Side chains at a nanobody interface with a Taylorella isomerase

The surface this nanobody covers is a patch of beta strands and the loops beside them, with a short helical stretch at one edge. It belongs to a putative 5-carboxymethyl-2-hydroxymuconate delta-isomerase from Taylorella. Nobody has measured binding here: the structures and the outcomes all come from a predictive model.

Target sequence: MSECKTVFPVSKPVTIAIHGKEERFPVGRIFCIGRNYQEHAAEMNYEPVDKSQTDPIFFIKSACHVAHSHSQEILRVPYPLGTSNLHHEVELVLAFGKDLDAGESAGAGSGLTKERILDAIYGYAVGLDMTRRDLQSVAKKNGFPWDGAKDFADSVILGELTEKTALANPWMDNVGIKLTVNDEVRQDGVTSDLIWTIDECIAYLAKFYDFKAGDLVMTGTPSGVGPVVRGDKLHGSVEGLQDLRVEYF

Starting nanobody: EVQLQASGGGFVQPGGSLRLSCAASGSTKFIFSLGWFRQAPGKEREFVSAIRLGKGPASYYADSVKGRFTISRDNSKNTVYLQMNSLRAEDTATYYCAPWPGLKDGNNAAYWGQGTQVTVSS

This is the structural model for those sequences.
Amino acid sequence: MSECKTVFPVSKPVTIAIHGKEERFPVGRIFCIGRNYQEHAAEMNYEPVDKSQTDPIFFIKSACHVAHSHSQEILRVPYPLGTSNLHHEVELVLAFGKDLDAGESAGAGSGLTKERILDAIYGYAVGLDMTRRDLQSVAKKNGFPWDGAKDFADSVILGELTEKTALANPWMDNVGIKLTVNDEVRQDGVTSDLIWTIDECIAYLAKFYDFKAGDLVMTGTPSGVGPVVRGDKLHGSVEGLQDLRVEYF
Amino acid sequence: EVQLQASGGGFVQPGGSLRLSCAASGSTKFIFSLGWFRQAPGKEREFVSAIRLGKGPASYYADSVKGRFTISRDNSKNTVYLQMNSLRAEDTATYYCAPWPGLKDGNNAAYWGQGTQVTVSS
């Protein structure tokens, strides 16, 4: 079989740095969980989330829309098109290093265990789920898809990955998460407040997708979301992970 | 800039107890946890214990001190304590407090401040 020929060059893969390693992580799909902190849901005027009556909200961001900060340097990001109300959302991001699907038989009633899920996780990064909030408000009011609000150039800002094996808490299920804008604390949460835990989010998404090595999951944002303007300096941090620094222009 | 001051060291017989204090002053905006580390002469600095300062209480211990040491905090005094019980000769070291990065190997602390000497001998 001859090699596949293409009518124009294939784009370079999107990759992010891994802390302390020369190898880079190739980014696949980026799954995002919405409304996964009660205080965030409340600040957005949603009804309290009742896990017994509802499922997680999710959406996808394109890998080609990733902006990546490496080497602890400040990443400069242009203010996006088509909005006057860009918001920050700091999130814990997990990265799969192995394929994971619910189709594997594990015996009666068991397809996807916490142990299999944890084994498939390569590591974690700080991420920003940047949102055109004005577009999102229109989409929510009219029942439209959220792509315009969520999936645009530089809408996924990612720090360096930290390997799971380096972390004192390999589940990251009780760690601090924080964002400042211009040195003022805006978001200050803890991942033990996740409504759906990491394994619950993955188990739910696995009903619809087979995960591949390279896929990412953004796990939701704590309360304190708010506007970003040109000139703002954002500093996102999660306990155990490398900080993410961004300046908008 | 955060300033960390470790104190409470001293001489104690094997089986005895000491309580170390780490007082923090200045900005702690991006410090999630404080840790205790120790270094005996001629050895590498090693992790002892850590505690989260903010939301969601969590404590961590090296295997060598589990069950003997207890870390705690007093937010009103912005101070972290290490209660050391059942002390052994091998606990003899200079003890330092520093920001803890949340990693298994906590030897990568950016700055240490002054340590406090703990000496366990008969």
């Amino acid at each position: 079989m001859s090699e596949c020929k293409t009518v124009f060059p294939v784009s370079k893969p999107v990759t992010i740095a891994i802390h302390g390693k020369e190898e880079r992580f190739p980014v696949g799909r980026i799954f995002c969980i919405g409304r996964n902190y009660q205080e965030h849901a409340a600040e957005m005027n949603y009804e309290p989330v009742d896990k017994s009556q509802t499922d997680p909200i999710f959406f996808i961001k394109s890998a080609c829309h990733v902006a990546h900060s490496h080497s602890q340097e400040i990443l400069r990001v242009p203010y996006p098109l088509g909005t006057s109300n860009l918001h920050h959302e700091v999130e814990l991001v997990l990265a799969f290093g192995k394929d994971l699907d619910a189709g594997e038989s594990a015996g009666a009633g068991s397809g996807l265990t916490k142990e299999r899920i944890l084994d498939a996780i390569y590591g974690y990064a700080v991420g920003l789920d940047m949102t055109r909030r004005d577009l999102q408000s229109v989409a929510k009011k009219n029942g439209f898809p959220w792509d315009g609000a969520k999936d645009f150039a530089d809408s996924v800002i990612l720090g360096e990955l930290t390997e799971k094996t380096a972390l004192a808490n390999p589940w990251m299920d009780n760690v601090g998460i924080k964002l400042t804008v211009n040195d003022e604390v805006r978001q200050d949460g803890v991942t033990s407040d996740l409504i759906w835990t990491i394994d619950e989010c993955i188990a739910y998404l696995a009903k619809f997708y087979d995960f591949k090595a390279g896929d990412l999951v953004m796990t939701g944002t704590p309360s304190g979301v708010g506007p970003v303007v040109r000139g703002d300096k954002l500093h996102g941090s999660v306990e155990g992970l490398q900080d993410l620094r961004v300046e908008y222009f | 800039e955060v300033q960390l001051q470790a104190s409470g060291g001293g001489f104690v017989q094997p089986g005895g107890s000491l309580r170390l204090s780490c007082a923090a002053s200045g900005s702690t905006k991006f410090i999630f946890s404080l840790g205790w580390f120790r270094q005996a002469p001629g050895k590498e600095r090693e992790f002892v214990s850590a505690i989260r300062l903010g939301k969601g209480p969590a404590s961590y211990y090296a295997d060598s001190v589990k069950g003997r040491f207890t870390i705690s905090r007093d937010n009103s005094k912005n101070t972290v304590y290490l209660q050391m019980n059942s002390l052994r000769a091998e606990d003899t070291a200079t003890y330092y407090c520093a920001p803890w990065p949340g990693l298994k190997d906590g030897n990568n602390a950016a700055y240490w401040g002054q340590g406090t000497q703990v000496t366990v001998s008969s």

Numbering runs sequentially along each chain and follows no antibody scheme. At the start, the binder's CDR1 lies across the target's strands, around Lys178, His235 and Ser237. CDR2 reaches the target's Asn174, Asp188 and Glu239, while CDR3 follows the stretch from Thr165 to Ala168 and also meets Gly240. Each candidate carries one or more swaps in the binder and is compared with the working design, meaning the best one so far.

We begin with F30Y in CDR1, and predicted binding goes up relative to the starting design. The binder's Phe30 rests against the target's Thr180 and His235. Tyrosine keeps both contacts and adds a hydrogen bond to the target's Asp183. The likely benefit is that the ring stays seated while its new hydroxyl finds a polar partner. F30Y joins the working design.

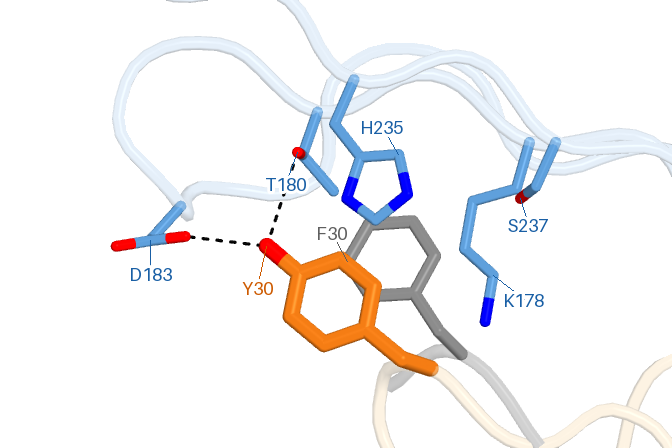
F30Y near the target's Thr180, Asp183 and His235, with the old side chain in gray, the new one in orange and target residues in blue. Each close-up shows one of several predicted models, with close polar atoms joined by dashes; a bond that most other predictions lack is treated as absent in the text.

Swapping in K104S in CDR3 is expected to leave a much weaker binder. Lys104 hydrogen bonds to the backbone of the target's Thr165, pairs backbone to backbone with Ala166 and lies against Leu167. With serine, the model cannot place the binder reliably. A short side chain presumably lacks the reach to hold this edge, so the lysine stays.

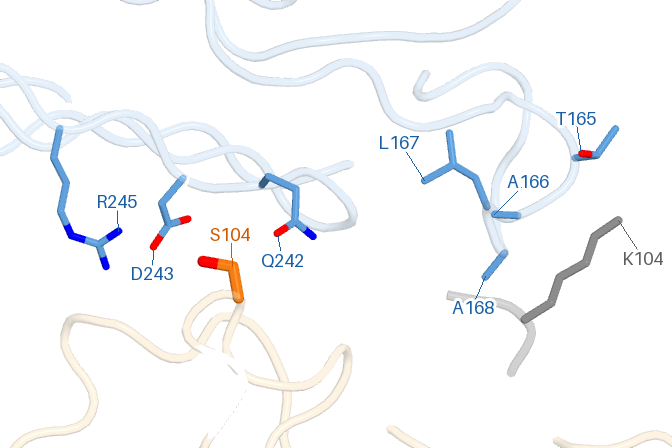
K104S laid onto the earlier design's pose, beside target residues Thr165 to Ala168.

With Y30G introduced, computed affinity falls sharply. Glycine gives up the tyrosine's contacts with the target's Thr180, His235 and Asp183, and only grazes Lys178. Next door, the binder's Lys29 loses its backbone bond to Lys178 and its contact with Val185, which suggests that the ring also steadies the loop. A new bond from the binder's framework Tyr60 to the target's Asn174 backbone does not compensate, and Tyr30 is kept.

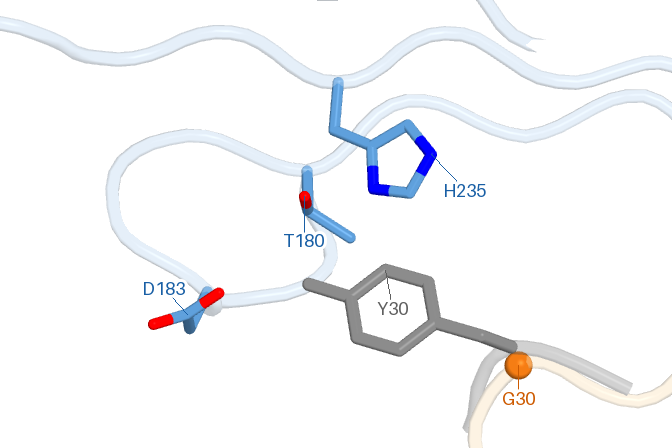
Y30G with the target's Thr180, Asp183 and His235.

The F32L variant, also in CDR1, will presumably bind far more weakly than the working design. Phe32 covers the target's Gly176, Ile177, Lys178, Ser237, Val238 and Glu239, and leucine lets go of Ile177 and Ser237. The binder gains contacts elsewhere, including a salt bridge from its Lys29 to the target's Glu184, but its Lys29 and Tyr30 both lose their bonds to Asp183. A flat ring probably suits this stretch of strands better than a branched side chain. The swap is dropped.

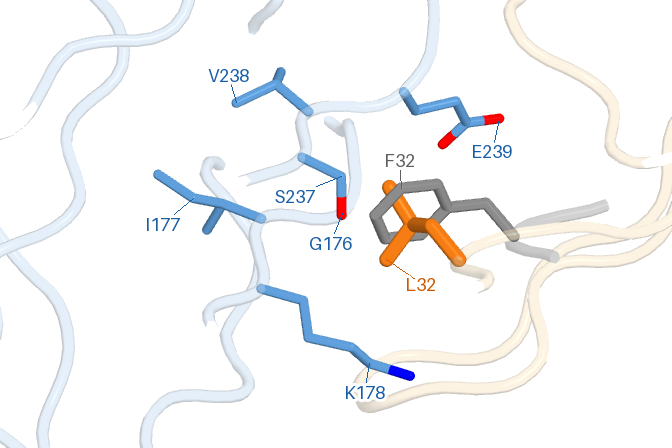
F32L over the target's Gly176 to Lys178 and Ser237 to Glu239.

The next candidate combines F32L with G102I in CDR3, and modelled affinity drops far below the working design's. This time Leu32 reaches the same target residues as the phenylalanine, but the binder shifts position. Gly102's backbone bond to the target's Ala168 is gone, and isoleucine finds no lasting contact. CDR1 picks up backbone bonds to the target's Lys178 and Ser237 while again losing Asp183. Since F32L does badly alone, the cost of G102I is unclear. Neither is kept.

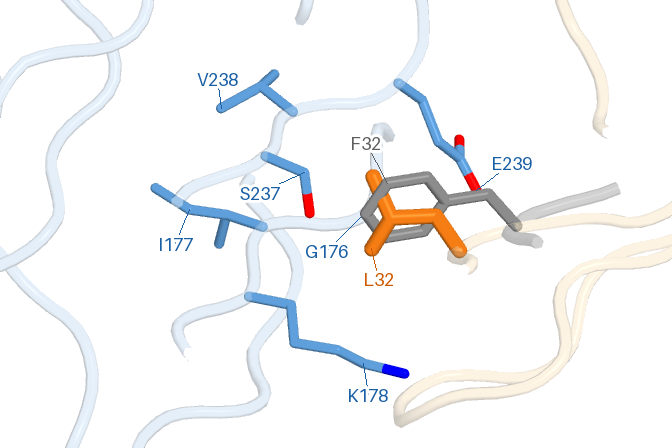
F32L in this paired candidate, with the target's Gly176 to Lys178 and Ser237 to Glu239.

Incorporating F32Y and L103Y together is predicted to reduce affinity greatly. Before the swaps, the binder's Phe32 is seated on the strands and its Leu103, in CDR3, only brushes the target around Ala166 and Gly240. Afterwards there is no trustworthy pose to inspect. Either tyrosine, or the combination, could be responsible, and both are set aside.

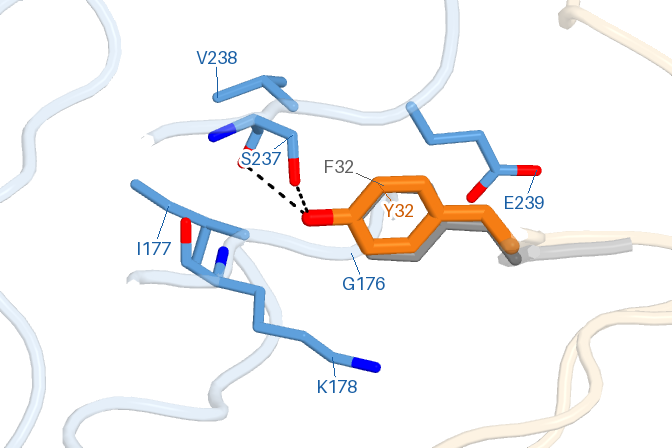
F32Y with the target's Gly176 to Lys178 and Ser237 to Glu239.

Next come G56L in CDR2 and G102R in CDR3, and predicted binding is down by a wide margin. The binder's Gly56 sits lightly by the target's Asn174 and Val190, and Gly102 makes the backbone bond to Ala168. The variant yields no dependable complex. Glycine allows close approaches and turns that larger residues resist, which could matter at either site, but the pair cannot tell us which. Both glycines remain.

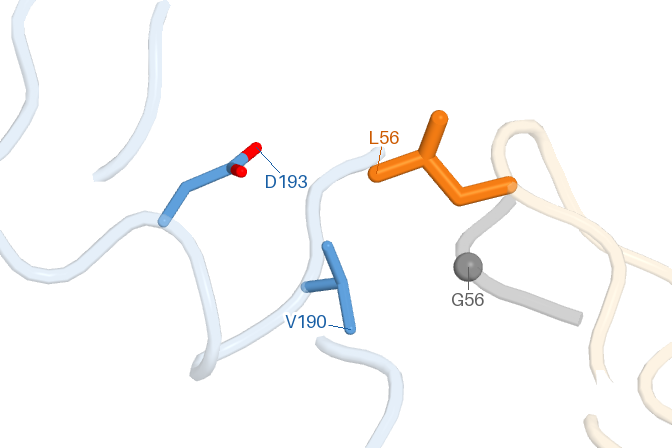
G56L near the target's Val190 and Asp193.

Swapping in L103T should leave about as good a binder, by the model's estimate. Like leucine, threonine only skims the target's Ala166, Leu167, Ala168 and Gly240, and it no longer reaches Thr162. The binder's Tyr60 gains a bond to the target's Asn174 backbone, with no evident payoff. Leucine's hydrophobic bulk seems to contribute little here, and the working design stays as it is.

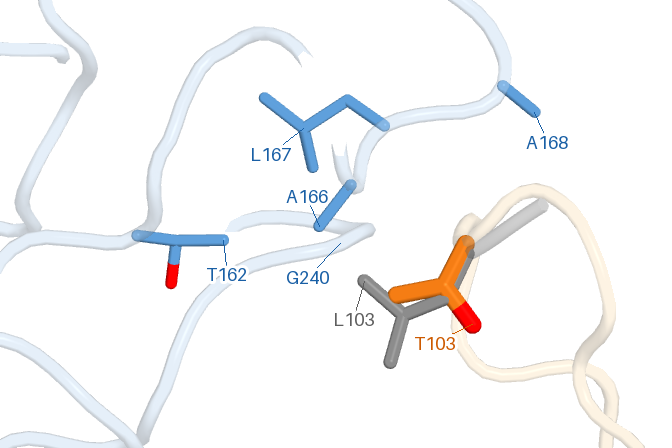
L103T beside the target's Thr162, Ala166 to Ala168 and Gly240.

With Y30L and F32W introduced together, modelled affinity falls. Tryptophan covers the same target residues as Phe32, but Leu30 keeps none of the tyrosine's hold on Thr180, His235 and Asp183. The binder's Lys29 also loses contacts with the target's Lys178 and Val185, just as with Y30G. That resemblance points toward position 30, although tryptophan's own effect is not isolated. The pair is dropped.

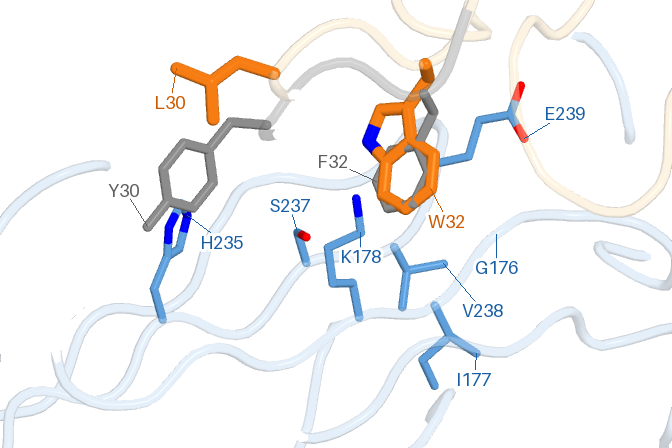
F32W and Y30L, with target residues including Lys178, His235, Ser237 and Glu239.

The K29S variant in CDR1 is expected to show much weaker binding than the working design. Serine preserves the backbone hydrogen bond to the target's Lys178, but loses the bond to the Asp183 backbone and the contact with Val185. Lysine probably earns its place through length, laying its carbon chain along the valine and delivering an amine beyond it. Lys29 stays.

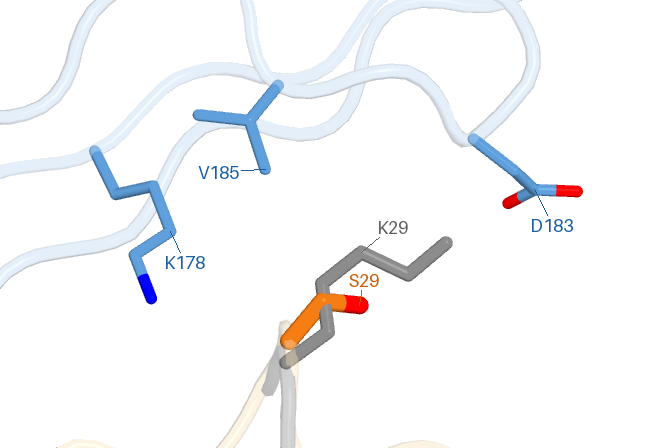
K29S with the target's Lys178, Asp183 and Val185.

For K55G in CDR2, computed affinity is far lower than the working design's. Lys55 hydrogen bonds to the backbone of the target's Asp188, and with glycine the model settles on no convincing arrangement. The swap may both remove an anchor and loosen the loop, though the contacts cannot separate those effects. The lysine is retained.

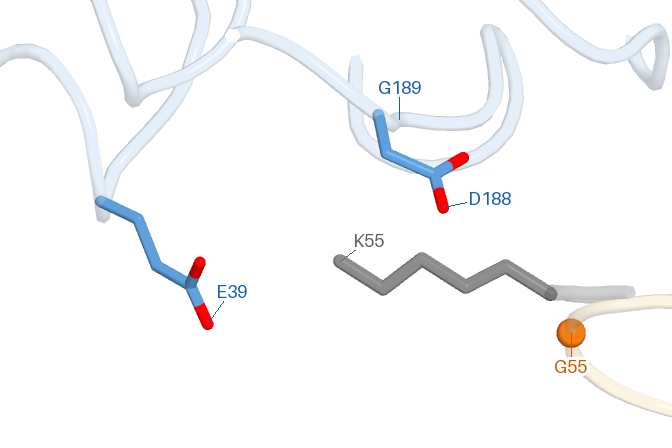
K55G laid onto the earlier design's pose, near the target's Glu39, Asp188 and Gly189.

Incorporating F32Y alone is predicted to reduce affinity. Tyrosine keeps all of the phenylalanine's contacts and adds hydrogen bonds to the target's Ser237 and to the backbone of Lys178 and Ser237, so the contacts do not explain the decline. Perhaps burying a hydroxyl against the strands costs more in lost water interactions than those bonds repay. Phe32 stays.

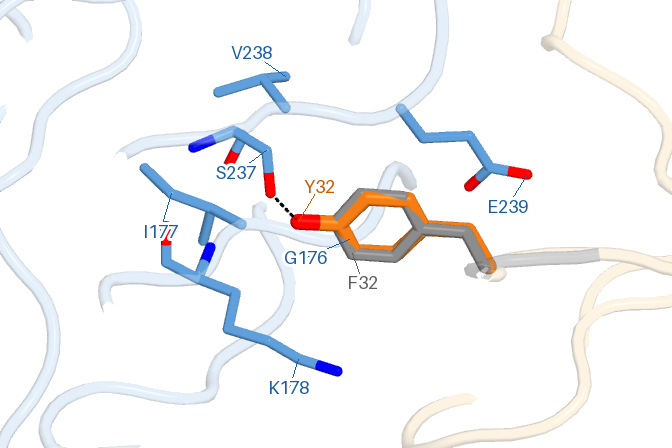
F32Y as a single swap, over the target's Gly176 to Lys178 and Ser237 to Glu239.

Now take P57E in CDR2 with L103R in CDR3: predicted binding is up on the working design. Pro57 has no consistent target contact, whereas Glu57 hydrogen bonds through its backbone to the target's Asn174. Replacing proline frees a backbone NH and changes the loop's flexibility, either of which may help. Arg103 turns leucine's glancing contact into a close one with the target's Gly240 and bonds to its backbone, while the binder's Lys104 settles against the target's Ala166. The gain belongs to the pair, and both swaps are carried forward.

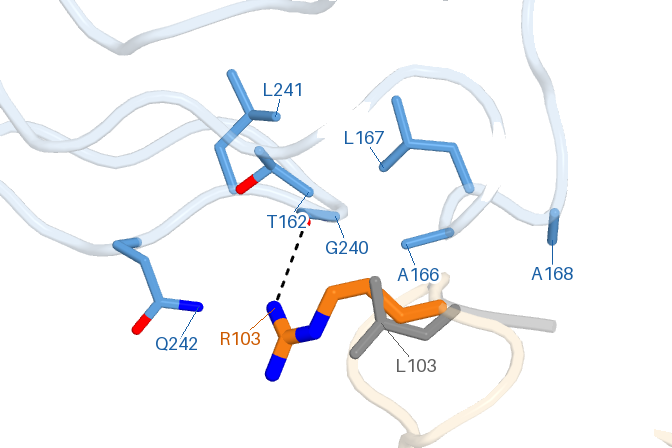
L103R with target residues including Ala166 to Ala168 and Gly240 to Gln242.

Swapping in F32S is expected to leave a far weaker binder. The phenylalanine spans the target's strands from Gly176 to Lys178 and from Ser237 to Glu239, and with serine no reliable bound pose emerges. A small polar side chain presumably leaves that surface uncovered, so the ring is kept.

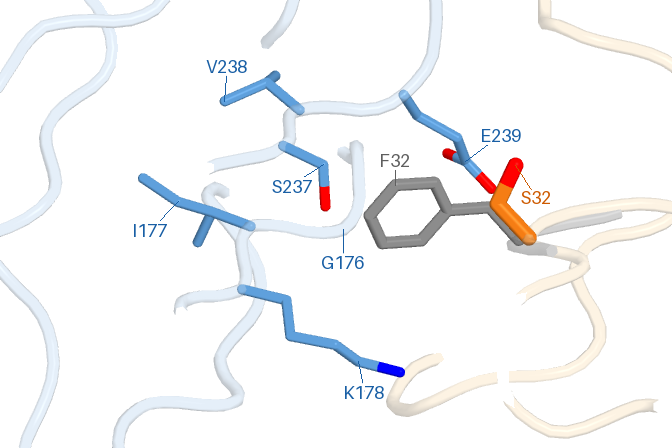
F32S with the target's Gly176 to Lys178 and Ser237 to Glu239.

With L53I introduced in CDR2, computed affinity rises. Neither leucine nor isoleucine stays in contact with the target, so the interface offers no direct explanation. A beta-branched residue might help shape the loop next to the binder's Arg52, which forms a salt bridge with the target's Glu239, but that is a guess. L53I enters the working design.

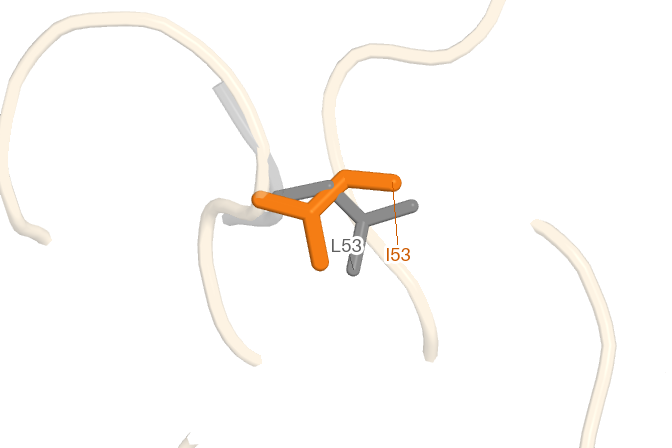
L53I, with no target residue close enough to be drawn.

The S33H variant in CDR1 will presumably bind much more weakly than the working design. Ser33 hydrogen bonds to the target's Glu239, and histidine keeps a bond there while also pressing against the glutamate. The binder's Tyr60 gains a bond to Glu239, and its Arg52 one to the target's Asn174. These additions do not account for the drop, though the larger ring may crowd a spot that serine fits easily. Ser33 stays.

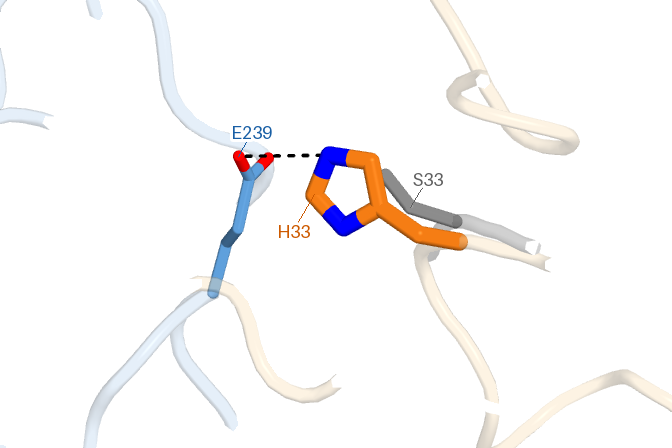
S33H beside the target's Glu239.

For R103A, modelled affinity decreases relative to the working design. Alanine loses the arginine's hydrogen bond and close contact with the target's Gly240, and merely brushes Ala166 and Ala168. The binder's Lys104 also stops resting against Ala166. This supports a contribution from the arginine itself, without telling us how much Glu57 adds. Arg103 is kept.

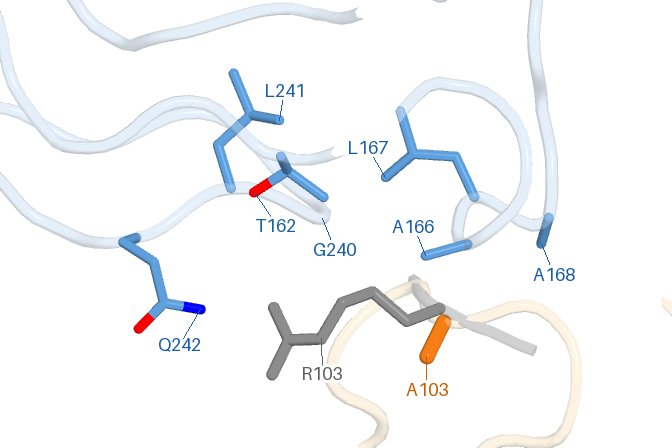
R103A near the target's Thr162, Ala166 to Ala168 and Gly240 to Gln242.

The best design overall carries F30Y, L53I, P57E and L103R. It is predicted to bind far better than the starting nanobody, and its interface is modelled with confidence. In that model, the binder's Tyr30 hydrogen bonds to the target's Thr180 as well as Asp183, and its Lys55 lies against the target's Gly189.

Final nanobody: EVQLQASGGGFVQPGGSLRLSCAASGSTKYIFSLGWFRQAPGKEREFVSAIRIGKGEASYYADSVKGRFTISRDNSKNTVYLQMNSLRAEDTATYYCAPWPGRKDGNNAAYWGQGTQVTVSS

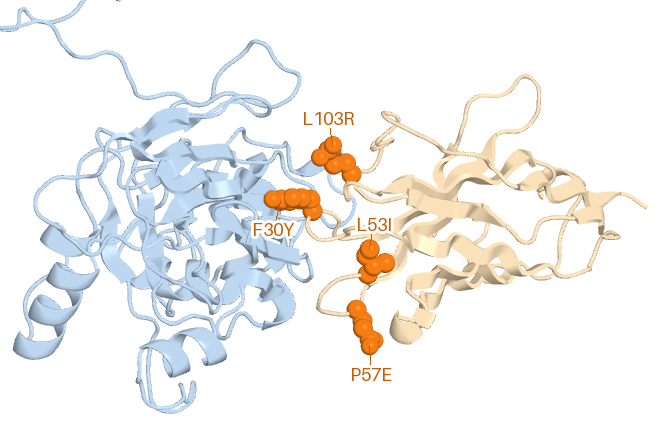
The whole final complex, with the target in pale blue, the binder in pale orange and the side chains that differ from the start as orange spheres.

So what does this target want? Over its strands, the predictions favor aromatic rings from CDR1: phenylalanine at binder position 32, spanning the Lys178 and Ser237 strands, and tyrosine at 30, where the hydroxyl can reach the target's Asp183. Around the edges they favor long, basic side chains, with lysine at binder positions 29, 55 and 104 and arginine at 103. These mostly meet the target's backbone, so reach and hydrogen bonding may matter more than charge pairing. The target's Glu239 is served by the binder's small Ser33 and by Arg52, which was never varied. Isoleucine is favored at binder position 53 for unclear reasons, and glutamate at 57 has support only alongside Arg103.

The predictions argue against shortening those basic side chains, removing either ring, adding a hydroxyl at 32 or putting histidine at 33. The binder's Gly56 and Gly102 are safest left alone, though they were changed only in pairs of swaps. Extra hydrogen bonds are no guarantee on this surface, since several candidates gain them and still lose predicted affinity.